# A nanobody against a sigma-70 subunit: side chains at a helical surface

## The target and its site

The target is an RNA polymerase sigma-70 subunit, possibly only one domain of it. Sigma factors of this family guide bacterial RNA polymerase to promoters.

Target sequence: MSQKDVKESLLEQLRLQGKTADFYGDLVEDYMHYWKLKKDLIQDIKKRGIRYEAMNGNGIKVEKTNESVQNLQKTTAIMLKILSDLGLRDQISNESEADGYL

The site is formed mainly by two helical stretches. One offers Ile42, Ile45 and Lys46; the other runs from Val69 to Leu80 and mixes greasy residues with Gln70, Gln73 and Thr76. Ile50, Arg51 and Thr65 lie nearby. The surface is therefore largely nonpolar, with polar and positively charged points around it.

The binder is a nanobody, numbered sequentially along its chain.

Starting nanobody sequence: QVQLQESGGGLVQAGGSLRLSCVASGRTFSDDFMVWFRQAPGKERKFVAAIYLQELIYAESVKGRFTISRDNAKNTVHLQMNSLKPEDTAVYYCHSENYLRGLIYWGKGTQVTVSS

A model of the two together, with the target as the first chain:
Amino acid sequence: MSQKDVKESLLEQLRLQGKTADFYGDLVEDYMHYWKLKKDLIQDIKKRGIRYEAMNGNGIKVEKTNESVQNLQKTTAIMLKILSDLGLRDQISNESEADGYL
Amino acid sequence: QVQLQESGGGLVQAGGSLRLSCVASGRTFSDDFMVWFRQAPGKERKFVAAIYLQELIYAESVKGRFTISRDNAKNTVHLQMNSLKPEDTAVYYCHSENYLRGLIYWGKGTQVTVSS
Repeated sequence: MSQKDVKESLLEQLRLQGKTADFYGDLVEDYMHYWKLKKDLIQDIKKRGIRYEAMNGNGIKVEKTNESVQNLQKTTAIMLKILSDLGLRDQISNESEADGYL
Repeated sequence: QVQLQESGGGLVQAGGSLRLSCVASGRTFSDDFMVWFRQAPGKERKFVAAIYLQELIYAESVKGRFTISRDNAKNTVHLQMNSLKPEDTAVYYCHSENYLRGLIYWGKGTQVTVSS
């Protein structure tokens, strides 16, 4: 699903609900920026992995978490909050799904 | 009260298949990174596969042979292991991470032994 398709879907749902205030458009733009960031974070995790080895200040090898893992969880939470602020999250069936995202 | 319980390990001949399961309890894990690690005798723990939402991530050594999946209704993560090799012999650990809540859990592990 393309970035353009996601944006058009969001705008159409807002239009059908009569949501015309400019701040809805601003929220959709914010959502689309996080959507892109989410894709980049996933690609980084696939490239570098969930963990990597580094040297601590004592010269000992330690395993470190790829910071993109934490950032991906933060980005996902922000995107869900934006959908809630747009009034779109409550219209997605959640009785058979554990995840509240598009 | 929060637990991760692995099952499905055992002894199998090279070329065979096993399906590991990790049943989570005590809370919902649907927004966690769910990860499989493995540790061979005398070696460091190594990443195998992860699932986060709809995204699947694999170590290069298992890509095309292993499949991670999640059943949110049963709060369970699976690892389907096909075309098993002796180098896949290890204790396999289920692991969950939720950095927003600061929650990290490990299961007790399940032994997989692949005979040549």

Every structure here was modelled, and every statement about binding is a computed prediction, not a measurement. In the starting model, CDR2 placed Tyr52, Glu55 and Ile57 on the helices, CDR1 placed Phe33 and Val35 near Ile50, and CDR3 reached Arg51 and Gln73. Each design below was compared with the reference, meaning the best design so far.

## CDR2 across the two helices

The first design carried Glu55 to Val and Ile57 to Thr, and was predicted to impair binding. In the reference, Glu55 packed against the target's Ile42 and formed a salt bridge with Lys46, while Ile57 packed against Ile45. The new model was too uncertain to show replacement contacts. Valine cannot form that salt bridge, which may have contributed. The starting design remained the reference.

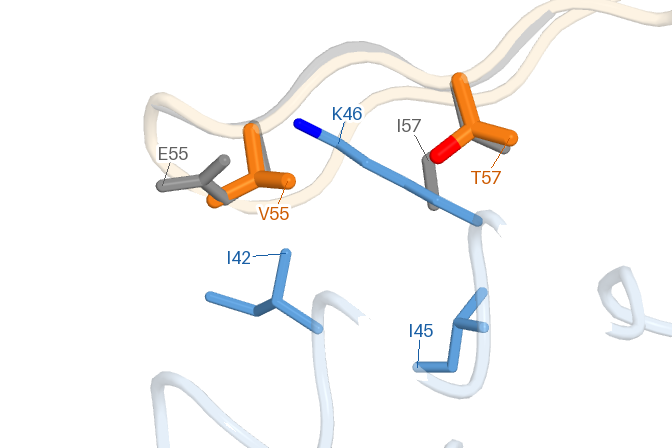
Glu55 to Val and Ile57 to Thr, laid onto the earlier design's pose, with old side chains gray, new ones orange and the target's Ile42, Ile45 and Lys46 blue. Here and below, any dashes link polar atoms that lie close in one sampled model; the description keeps to bonds found in a majority of the models.

The next design combined Tyr52 to Val, Glu55 to Gly and Leu56 to Arg, and was predicted to impair binding severely. Tyr52 had packed against Leu72 and Gln73 and hydrogen-bonded to Thr76; Leu56 had only brushed Lys46. No reliable pose emerged. A likely factor is the loss of tyrosine's ring and hydroxyl, though the three mutations cannot be separated. The reference did not change.

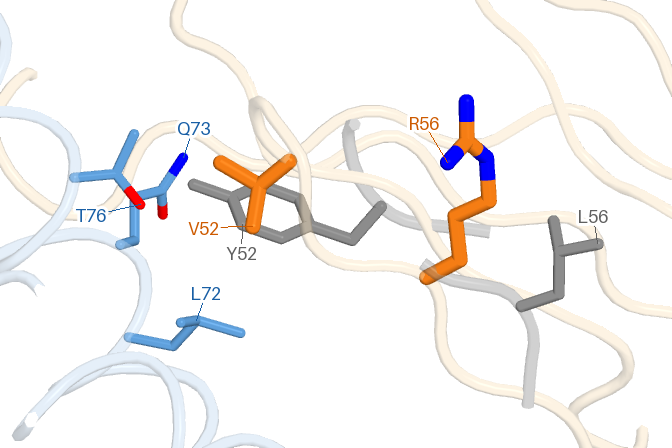
Tyr52 to Val and Leu56 to Arg, with the target's Leu72, Gln73 and Thr76.

Ser30 to Gly, in CDR1, was then paired with Tyr52 to Glu, and this design too was predicted to impair binding by a large margin. Ser30 had no steady contact with the target, whereas Tyr52 held the same three residues as before. The model again gave no dependable contacts. Glutamate lacks the aromatic ring that tyrosine lays on this surface, a plausible reason for the loss. Neither mutation was kept.

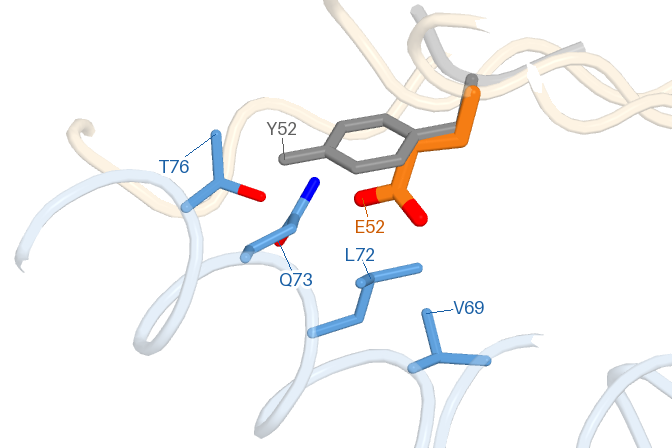
Tyr52 to Glu, laid onto the earlier design's pose, with the target's Val69, Leu72, Gln73 and Thr76.

## CDR1 and CDR3 around Gln73

A design with Asp31 to Tyr in CDR1 and Tyr99 to His in CDR3 was predicted to improve binding. Asp31 had merely approached Gln73. Tyr31 packed against the target's Leu80, Glu97 and Tyr101, and its backbone hydrogen-bonded to Gln73 and Tyr101. His99 kept its predecessor's packing on Gln70 and backbone hydrogen bond to Gln73. The pose shifted, and Ile57 now also touched Lys46. Tyrosine's larger, aromatic side chain probably helped, but the two mutations were not tested apart. Both entered the new reference.

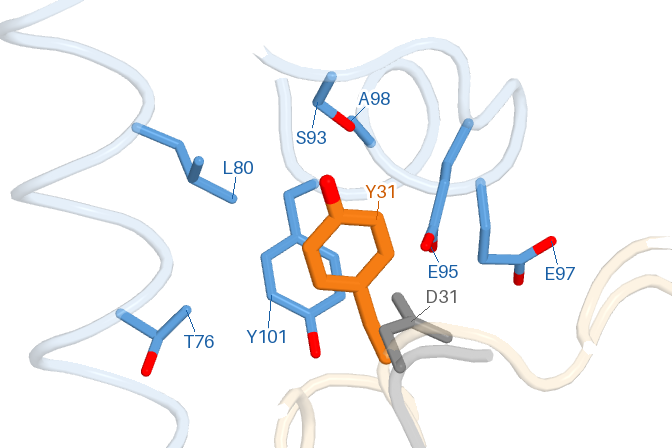
Asp31 to Tyr, with target residues including Thr76, Leu80, Glu97 and Tyr101.

Ile57 to Met and Glu97 to Ser, from CDR2 and CDR3, came next; together they were predicted to impair binding. Met57 kept the packing on Ile45 and Lys46. Ser97 kept the backbone hydrogen bond to Gln73 but lost the salt bridge that the binder's Glu97 had made with Arg51. Contacts from Val35 to Ile50 and from His95 to Arg51 also vanished. Serine's lack of charge is the clearest candidate cause. The reference stood.

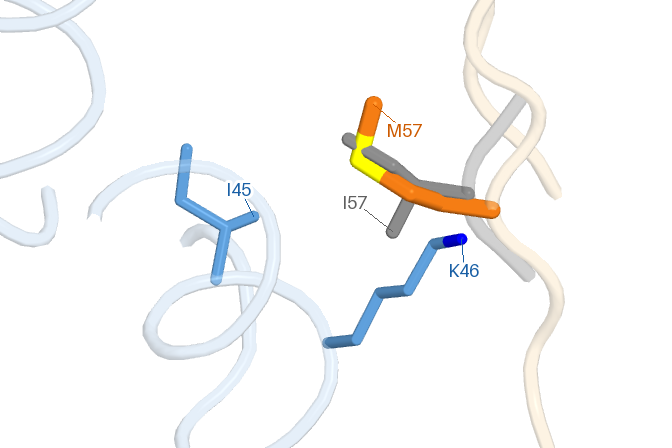
Ile57 to Met, with the target's Ile45 and Lys46.

Two CDR1 mutations, Thr28 to Phe and Tyr31 to Arg, were predicted to leave binding about the same. Thr28 had packed against the target's Glu97, but Phe28 found no steady partner. Arg31 gave up tyrosine's contacts and gained a salt bridge with Glu95, while sitting close to the like-charged Arg89. These gains and losses may roughly have cancelled. The design did not replace the reference.

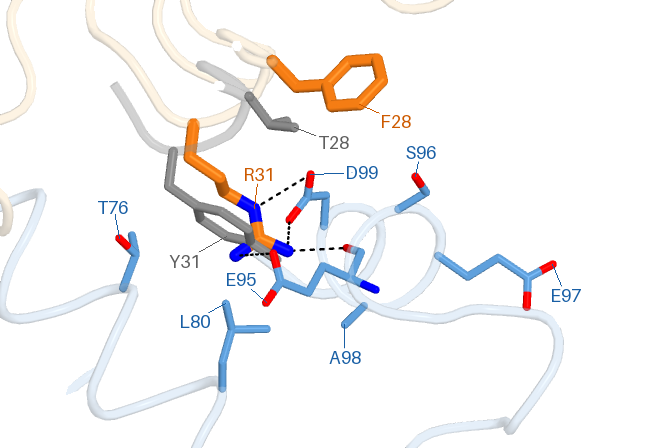
Tyr31 to Arg and Thr28 to Phe, with target residues including Leu80, Glu95 and Glu97.

Tyr31 to Asp, Glu55 to His and Arg101 to Gln were then made together and were predicted to impair binding. Asp31 fell back to a marginal approach to Gln73. His55 still packed against Ile42 and added packing and a hydrogen bond at Lys38. Position 101, in CDR3, had no steady contact before or after. The pose moved, and Tyr52 lost its hydrogen bond to Thr76. The smaller, nonaromatic Asp31 may explain part of this. None of the three was carried forward.

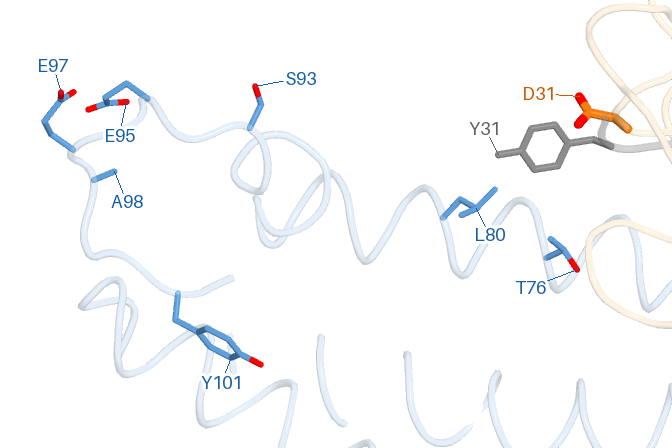
Tyr31 to Asp, with target residues including Thr76, Leu80, Glu97 and Tyr101.

The following design joined Phe33 to Tyr, Glu55 to Ser and His99 to Gly, and was predicted to impair binding greatly. Phe33 had packed against Val69, Leu72 and Gln73, Glu55 against Ile42, and His99 against Gln70. The modelled complex was too uncertain to say what succeeded them. Glycine has no side chain to fill histidine's place, one possible reason among three changes. The reference was retained.

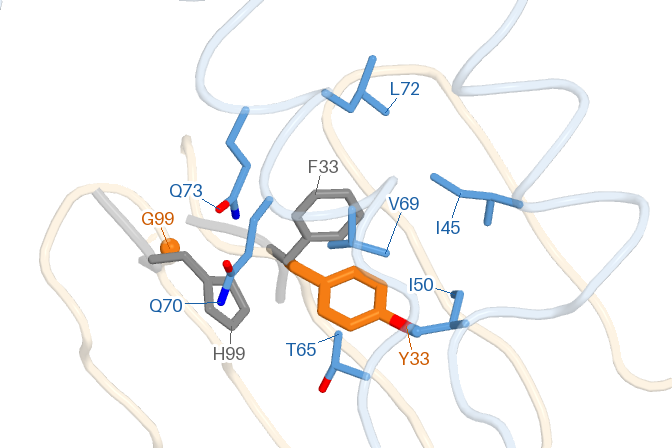
Phe33 to Tyr and His99 to Gly, with target residues including Val69, Gln70, Leu72 and Gln73.

Phe33 to Val was next combined with Asn98 to Gln, in CDR3, and the pair was predicted to impair binding sharply. Phe33 had the same three partners as above, while Asn98 was only near Gln73. New contacts could not be read with confidence. Valine is smaller than phenylalanine and would be expected to cover less of the greasy surface. Both mutations were dropped.

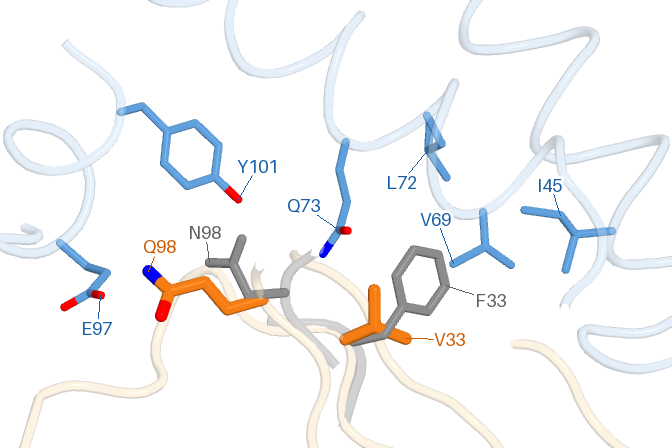
Phe33 to Val and Asn98 to Gln, laid onto the earlier design's pose, with target residues including Val69, Leu72 and Gln73.

Arg27 to Phe, in CDR1, together with Asn98 to Asp was predicted to improve binding. Position 27 touched nothing steadily in either form, and Asp98 stayed at the margin of Gln73 as Asn98 had. Elsewhere, Phe33 gained Ile45 but lost Gln73, and Tyr31 left the target's Tyr101. These contacts do not explain the gain, nor do they show which mutation mattered. Phe27 and Asp98 both joined the reference.

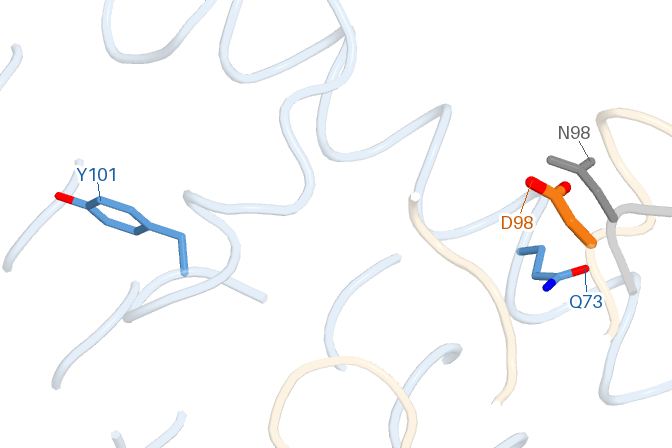
Asn98 to Asp, with the target's Gln73 and Tyr101.

## The nonpolar center and its polar rim

Asp32 to Thr and Val35 to Tyr, both in CDR1, made a design that was predicted to impair binding. Residue 32 stayed at the edge of Gln73, and residue 35 still packed against Ile50. Around them, Tyr31 lost its backbone hydrogen bond to Gln73 and its packing on Thr76, while Phe33 exchanged Ile45 for Gln73. Ile57 gained Ile50. The bulkier Tyr35 may have disturbed its neighbors. The reference was unchanged.

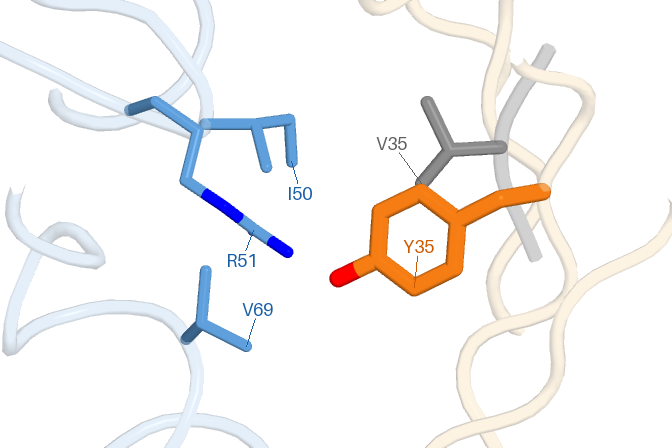
Val35 to Tyr, with the target's Ile50, Arg51 and Val69.

Tyr52 to Phe, Asp98 to Asn and His99 to Tyr were introduced together and were predicted to impair binding severely. Phe52 kept Leu72 and Gln73 and packed against Thr76, but could not hydrogen-bond to it without tyrosine's hydroxyl. Tyr99 kept the packing on Thr65 and Gln70, gained Val69 and hydrogen-bonded to Thr65. Asn98 remained peripheral. The missing hydroxyl may account for some of the loss, but the contacts do not explain its size. All three were set aside.

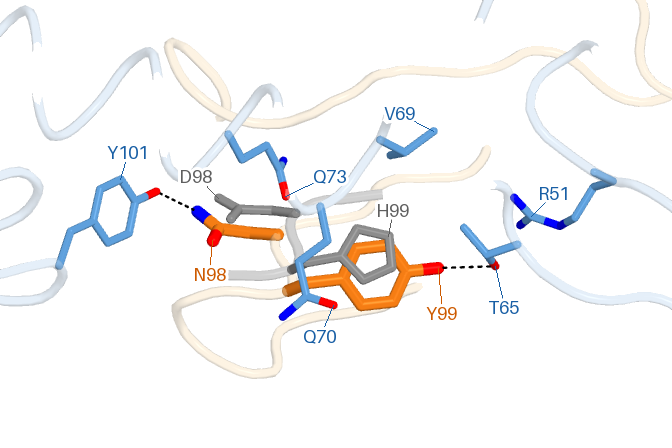
His99 to Tyr and Asp98 to Asn, with target residues including Thr65, Val69, Gln70 and Gln73.

Tyr52 to Phe also appeared with Phe29 to Ile, a CDR1 mutation, and that design was predicted to impair binding. Residue 29 had no steady target contact in either version. Phe52 again replaced the hydrogen bond to Thr76 with packing, even as Tyr31 and Leu100 gained contact with the target's Tyr101. Loss of the hydroxyl is again a reasonable inference. The reference kept Tyr52 and Phe29.

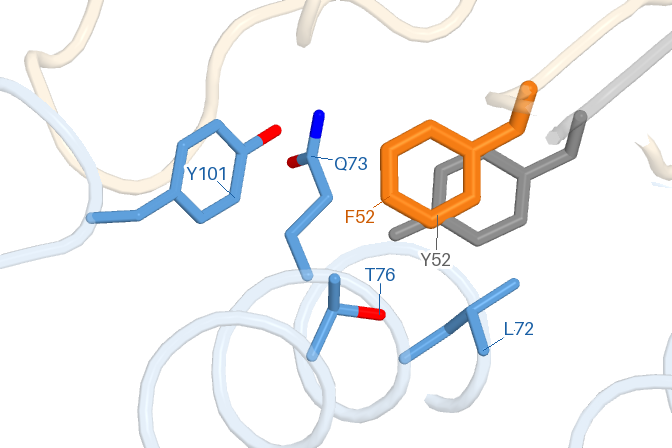
Tyr52 to Phe, with the target's Leu72, Gln73, Thr76 and Tyr101.

Tyr31 to Asp was paired with Gln54 to Gly, in CDR2, and the result was predicted to impair binding by a wide margin. In this reference, Tyr31 packed against Thr76 and Leu80 and made a backbone hydrogen bond to Gln73; Gln54 only skirted the target's Ala98, Asp99 and Gly100. The resulting pose was unreliable. Losing the aromatic ring at position 31 could have contributed. Neither change was adopted.

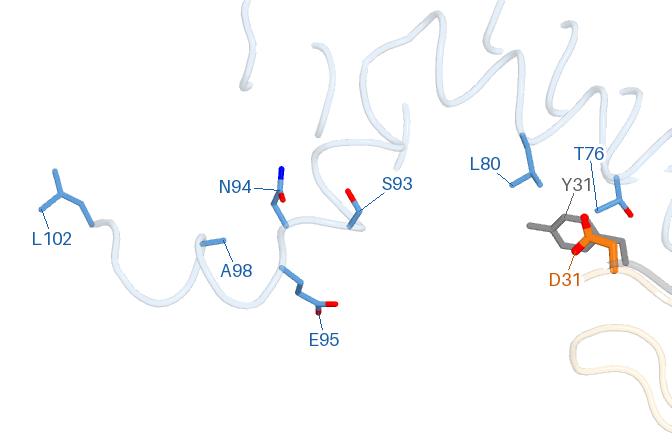
Tyr31 to Asp, with target residues including Thr76, Leu80 and Glu95.

Another CDR1 pair, Tyr31 to Pro and Val35 to Trp, was predicted to impair binding strongly. Tyr31 had the contacts just described, and Val35 packed against Ile50. What the replacements did could not be determined from the uncertain model. Tryptophan is much larger than valine and may not have fitted, but proline could equally be to blame. The reference persisted.

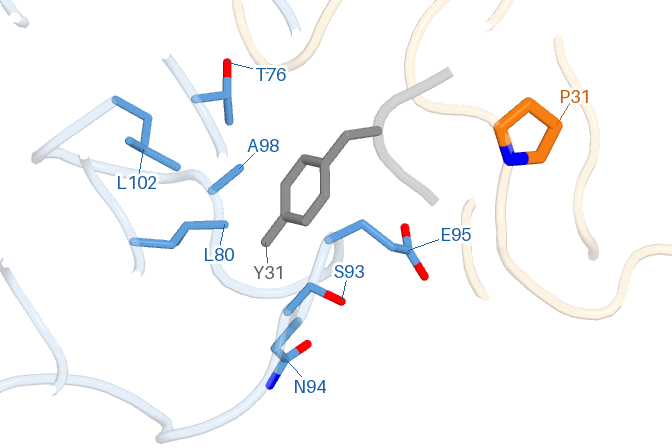
Tyr31 to Pro, laid onto the earlier design's pose, with target residues including Thr76, Leu80 and Glu95.

Ser30 to Asp, Phe33 to Val and Ala50 to Gly were combined across CDR1 and CDR2, and were predicted to impair binding. Phe33 had packed against Ile45, Ile50, Val69 and Leu72; Val33 retained only Val69. Asp30 came near the like-charged Glu95, and Gly50 lost Ala50's slight contact with Ile50. The smaller side chain at position 33 is a likely contributor. None of these mutations advanced.

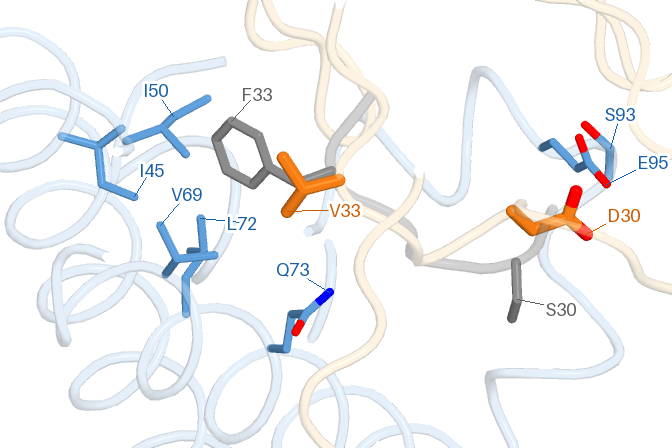
Phe33 to Val and Ser30 to Asp, with target residues including Ile45, Ile50, Val69, Leu72 and Glu95.

## The outer contacts of CDR1 and CDR2

Phe27 to Arg, Glu55 to Leu and Ile104 to Leu formed a design that was predicted to improve binding. Glu55 had packed only against Ile42; Leu55 covered Ile42, Ile45 and Lys46. Positions 27 and 104, the latter in CDR3, had no steady contact throughout. Phe33 gained Gln73 but lost Ile45 and Leu72, Phe37 lost Arg51, and the backbone of His99 gained a hydrogen bond to Gln70. Leucine's nonpolar side chain suits the isoleucines, although its effect was not isolated. All three became part of the reference, returning position 27 to its starting arginine.

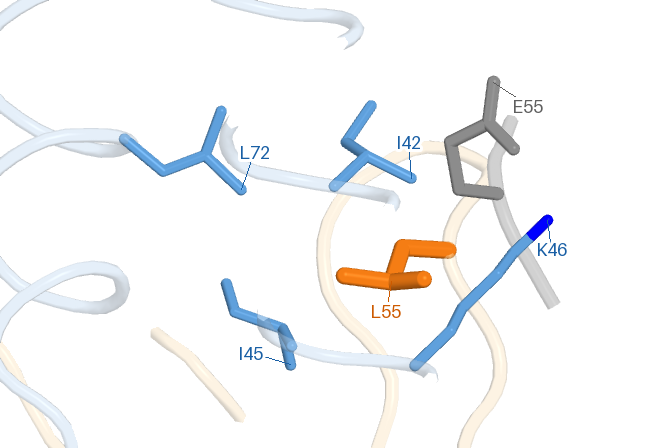
Glu55 to Leu, with the target's Ile42, Ile45, Lys46 and Leu72.

Leu55 to Trp, with Arg101 to Lys, was predicted to impair binding. Trp55 kept Ile42 and reached Lys38, but lost Ile45 and Lys46. Residue 101 still lacked a steady partner. Phe33 regained Ile45 and Leu72, and Phe37 regained Arg51, yet the prediction was worse. Tryptophan may simply be too large to sit where leucine did. Leu55 and Arg101 stayed.

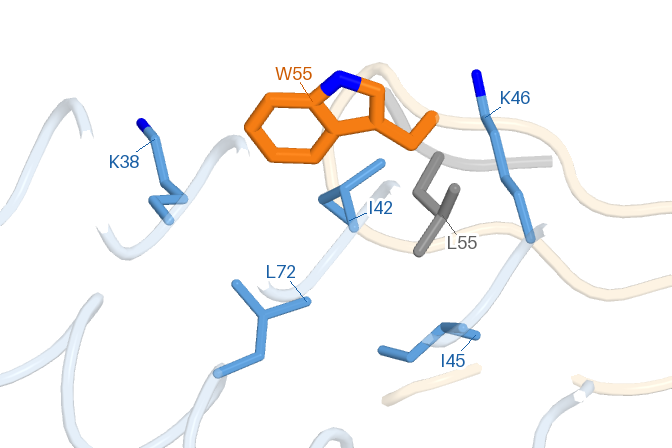
Leu55 to Trp, with target residues including Lys38, Ile42, Ile45 and Lys46.

Tyr31 to Asp and Arg101 to Glu were predicted to impair binding severely. Asp31 lost the packing on Thr76 and Leu80 and the backbone hydrogen bond, leaving only a faint approach to Gln73. Glu101 made no steady contact. Ile57 also lost Lys46, while Phe33 gained Leu72 and Gln54 gained Asp99. The loss of tyrosine's larger surface is a plausible cause, with Arg101 to Glu not excluded. The reference was left intact.

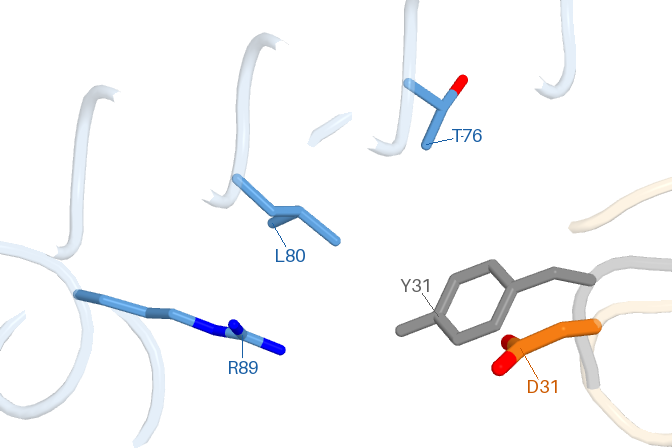
Tyr31 to Asp, with the target's Thr76, Leu80 and Arg89.

## What this site asks of a binder

The last reference was the best design overall and was predicted to bind far better than the starting nanobody. It differed from the start by Asp31 to Tyr, Glu55 to Leu, Asn98 to Asp, Tyr99 to His and Ile104 to Leu.

Final nanobody sequence: QVQLQESGGGLVQAGGSLRLSCVASGRTFSYDFMVWFRQAPGKERKFVAAIYLQLLIYAESVKGRFTISRDNAKNTVHLQMNSLKPEDTAVYYCHSEDHLRGLLYWGKGTQVTVSS

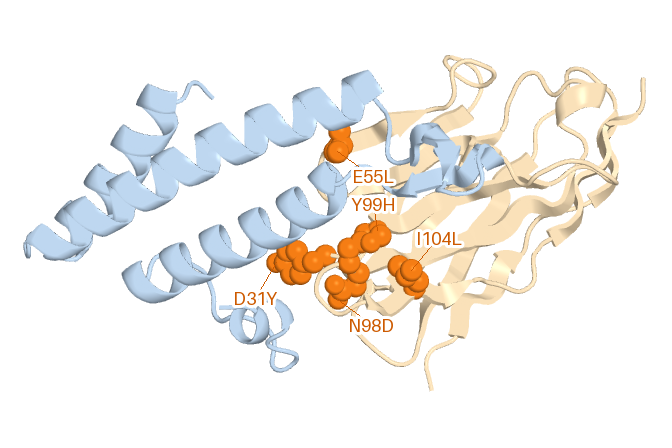
The whole final complex, with the target pale blue, the binder pale orange and the side chains that differ from the start shown as orange spheres.

The predictions favor a nonpolar center with a few well-placed polar contacts. At position 55, they favor leucine, which packs on Ile42, Ile45 and Lys46; the small, polar and very large alternatives all appeared in poorer designs. Nearby, Ile57 supports the same helix, though its replacements were always tested alongside others.

Tyr52 appears to need both its ring and its hydroxyl: valine, glutamate and phenylalanine all came with predicted losses. Phe33 suits the surface around Ile50 and Val69, where valine and tyrosine fared worse in combination. Val35 fits against Ile50, and the much larger tyrosine and tryptophan are best avoided there, with the same caution.

At position 31, a large side chain reaching Thr76 and Leu80 is favored. Tyrosine was the best choice seen, arginine was about equal in its one combination, and aspartate or proline accompanied losses. In CDR3, Glu97 should probably be kept for its salt bridge with Arg51. His99 sits well beside Thr65, Val69 and Gln70, while glycine and tyrosine there came with large predicted losses in mixed designs.

Asp98 and Leu104 belong to the best design, but their contacts do not show why, so they are weaker guides than the residues that clearly touch the target.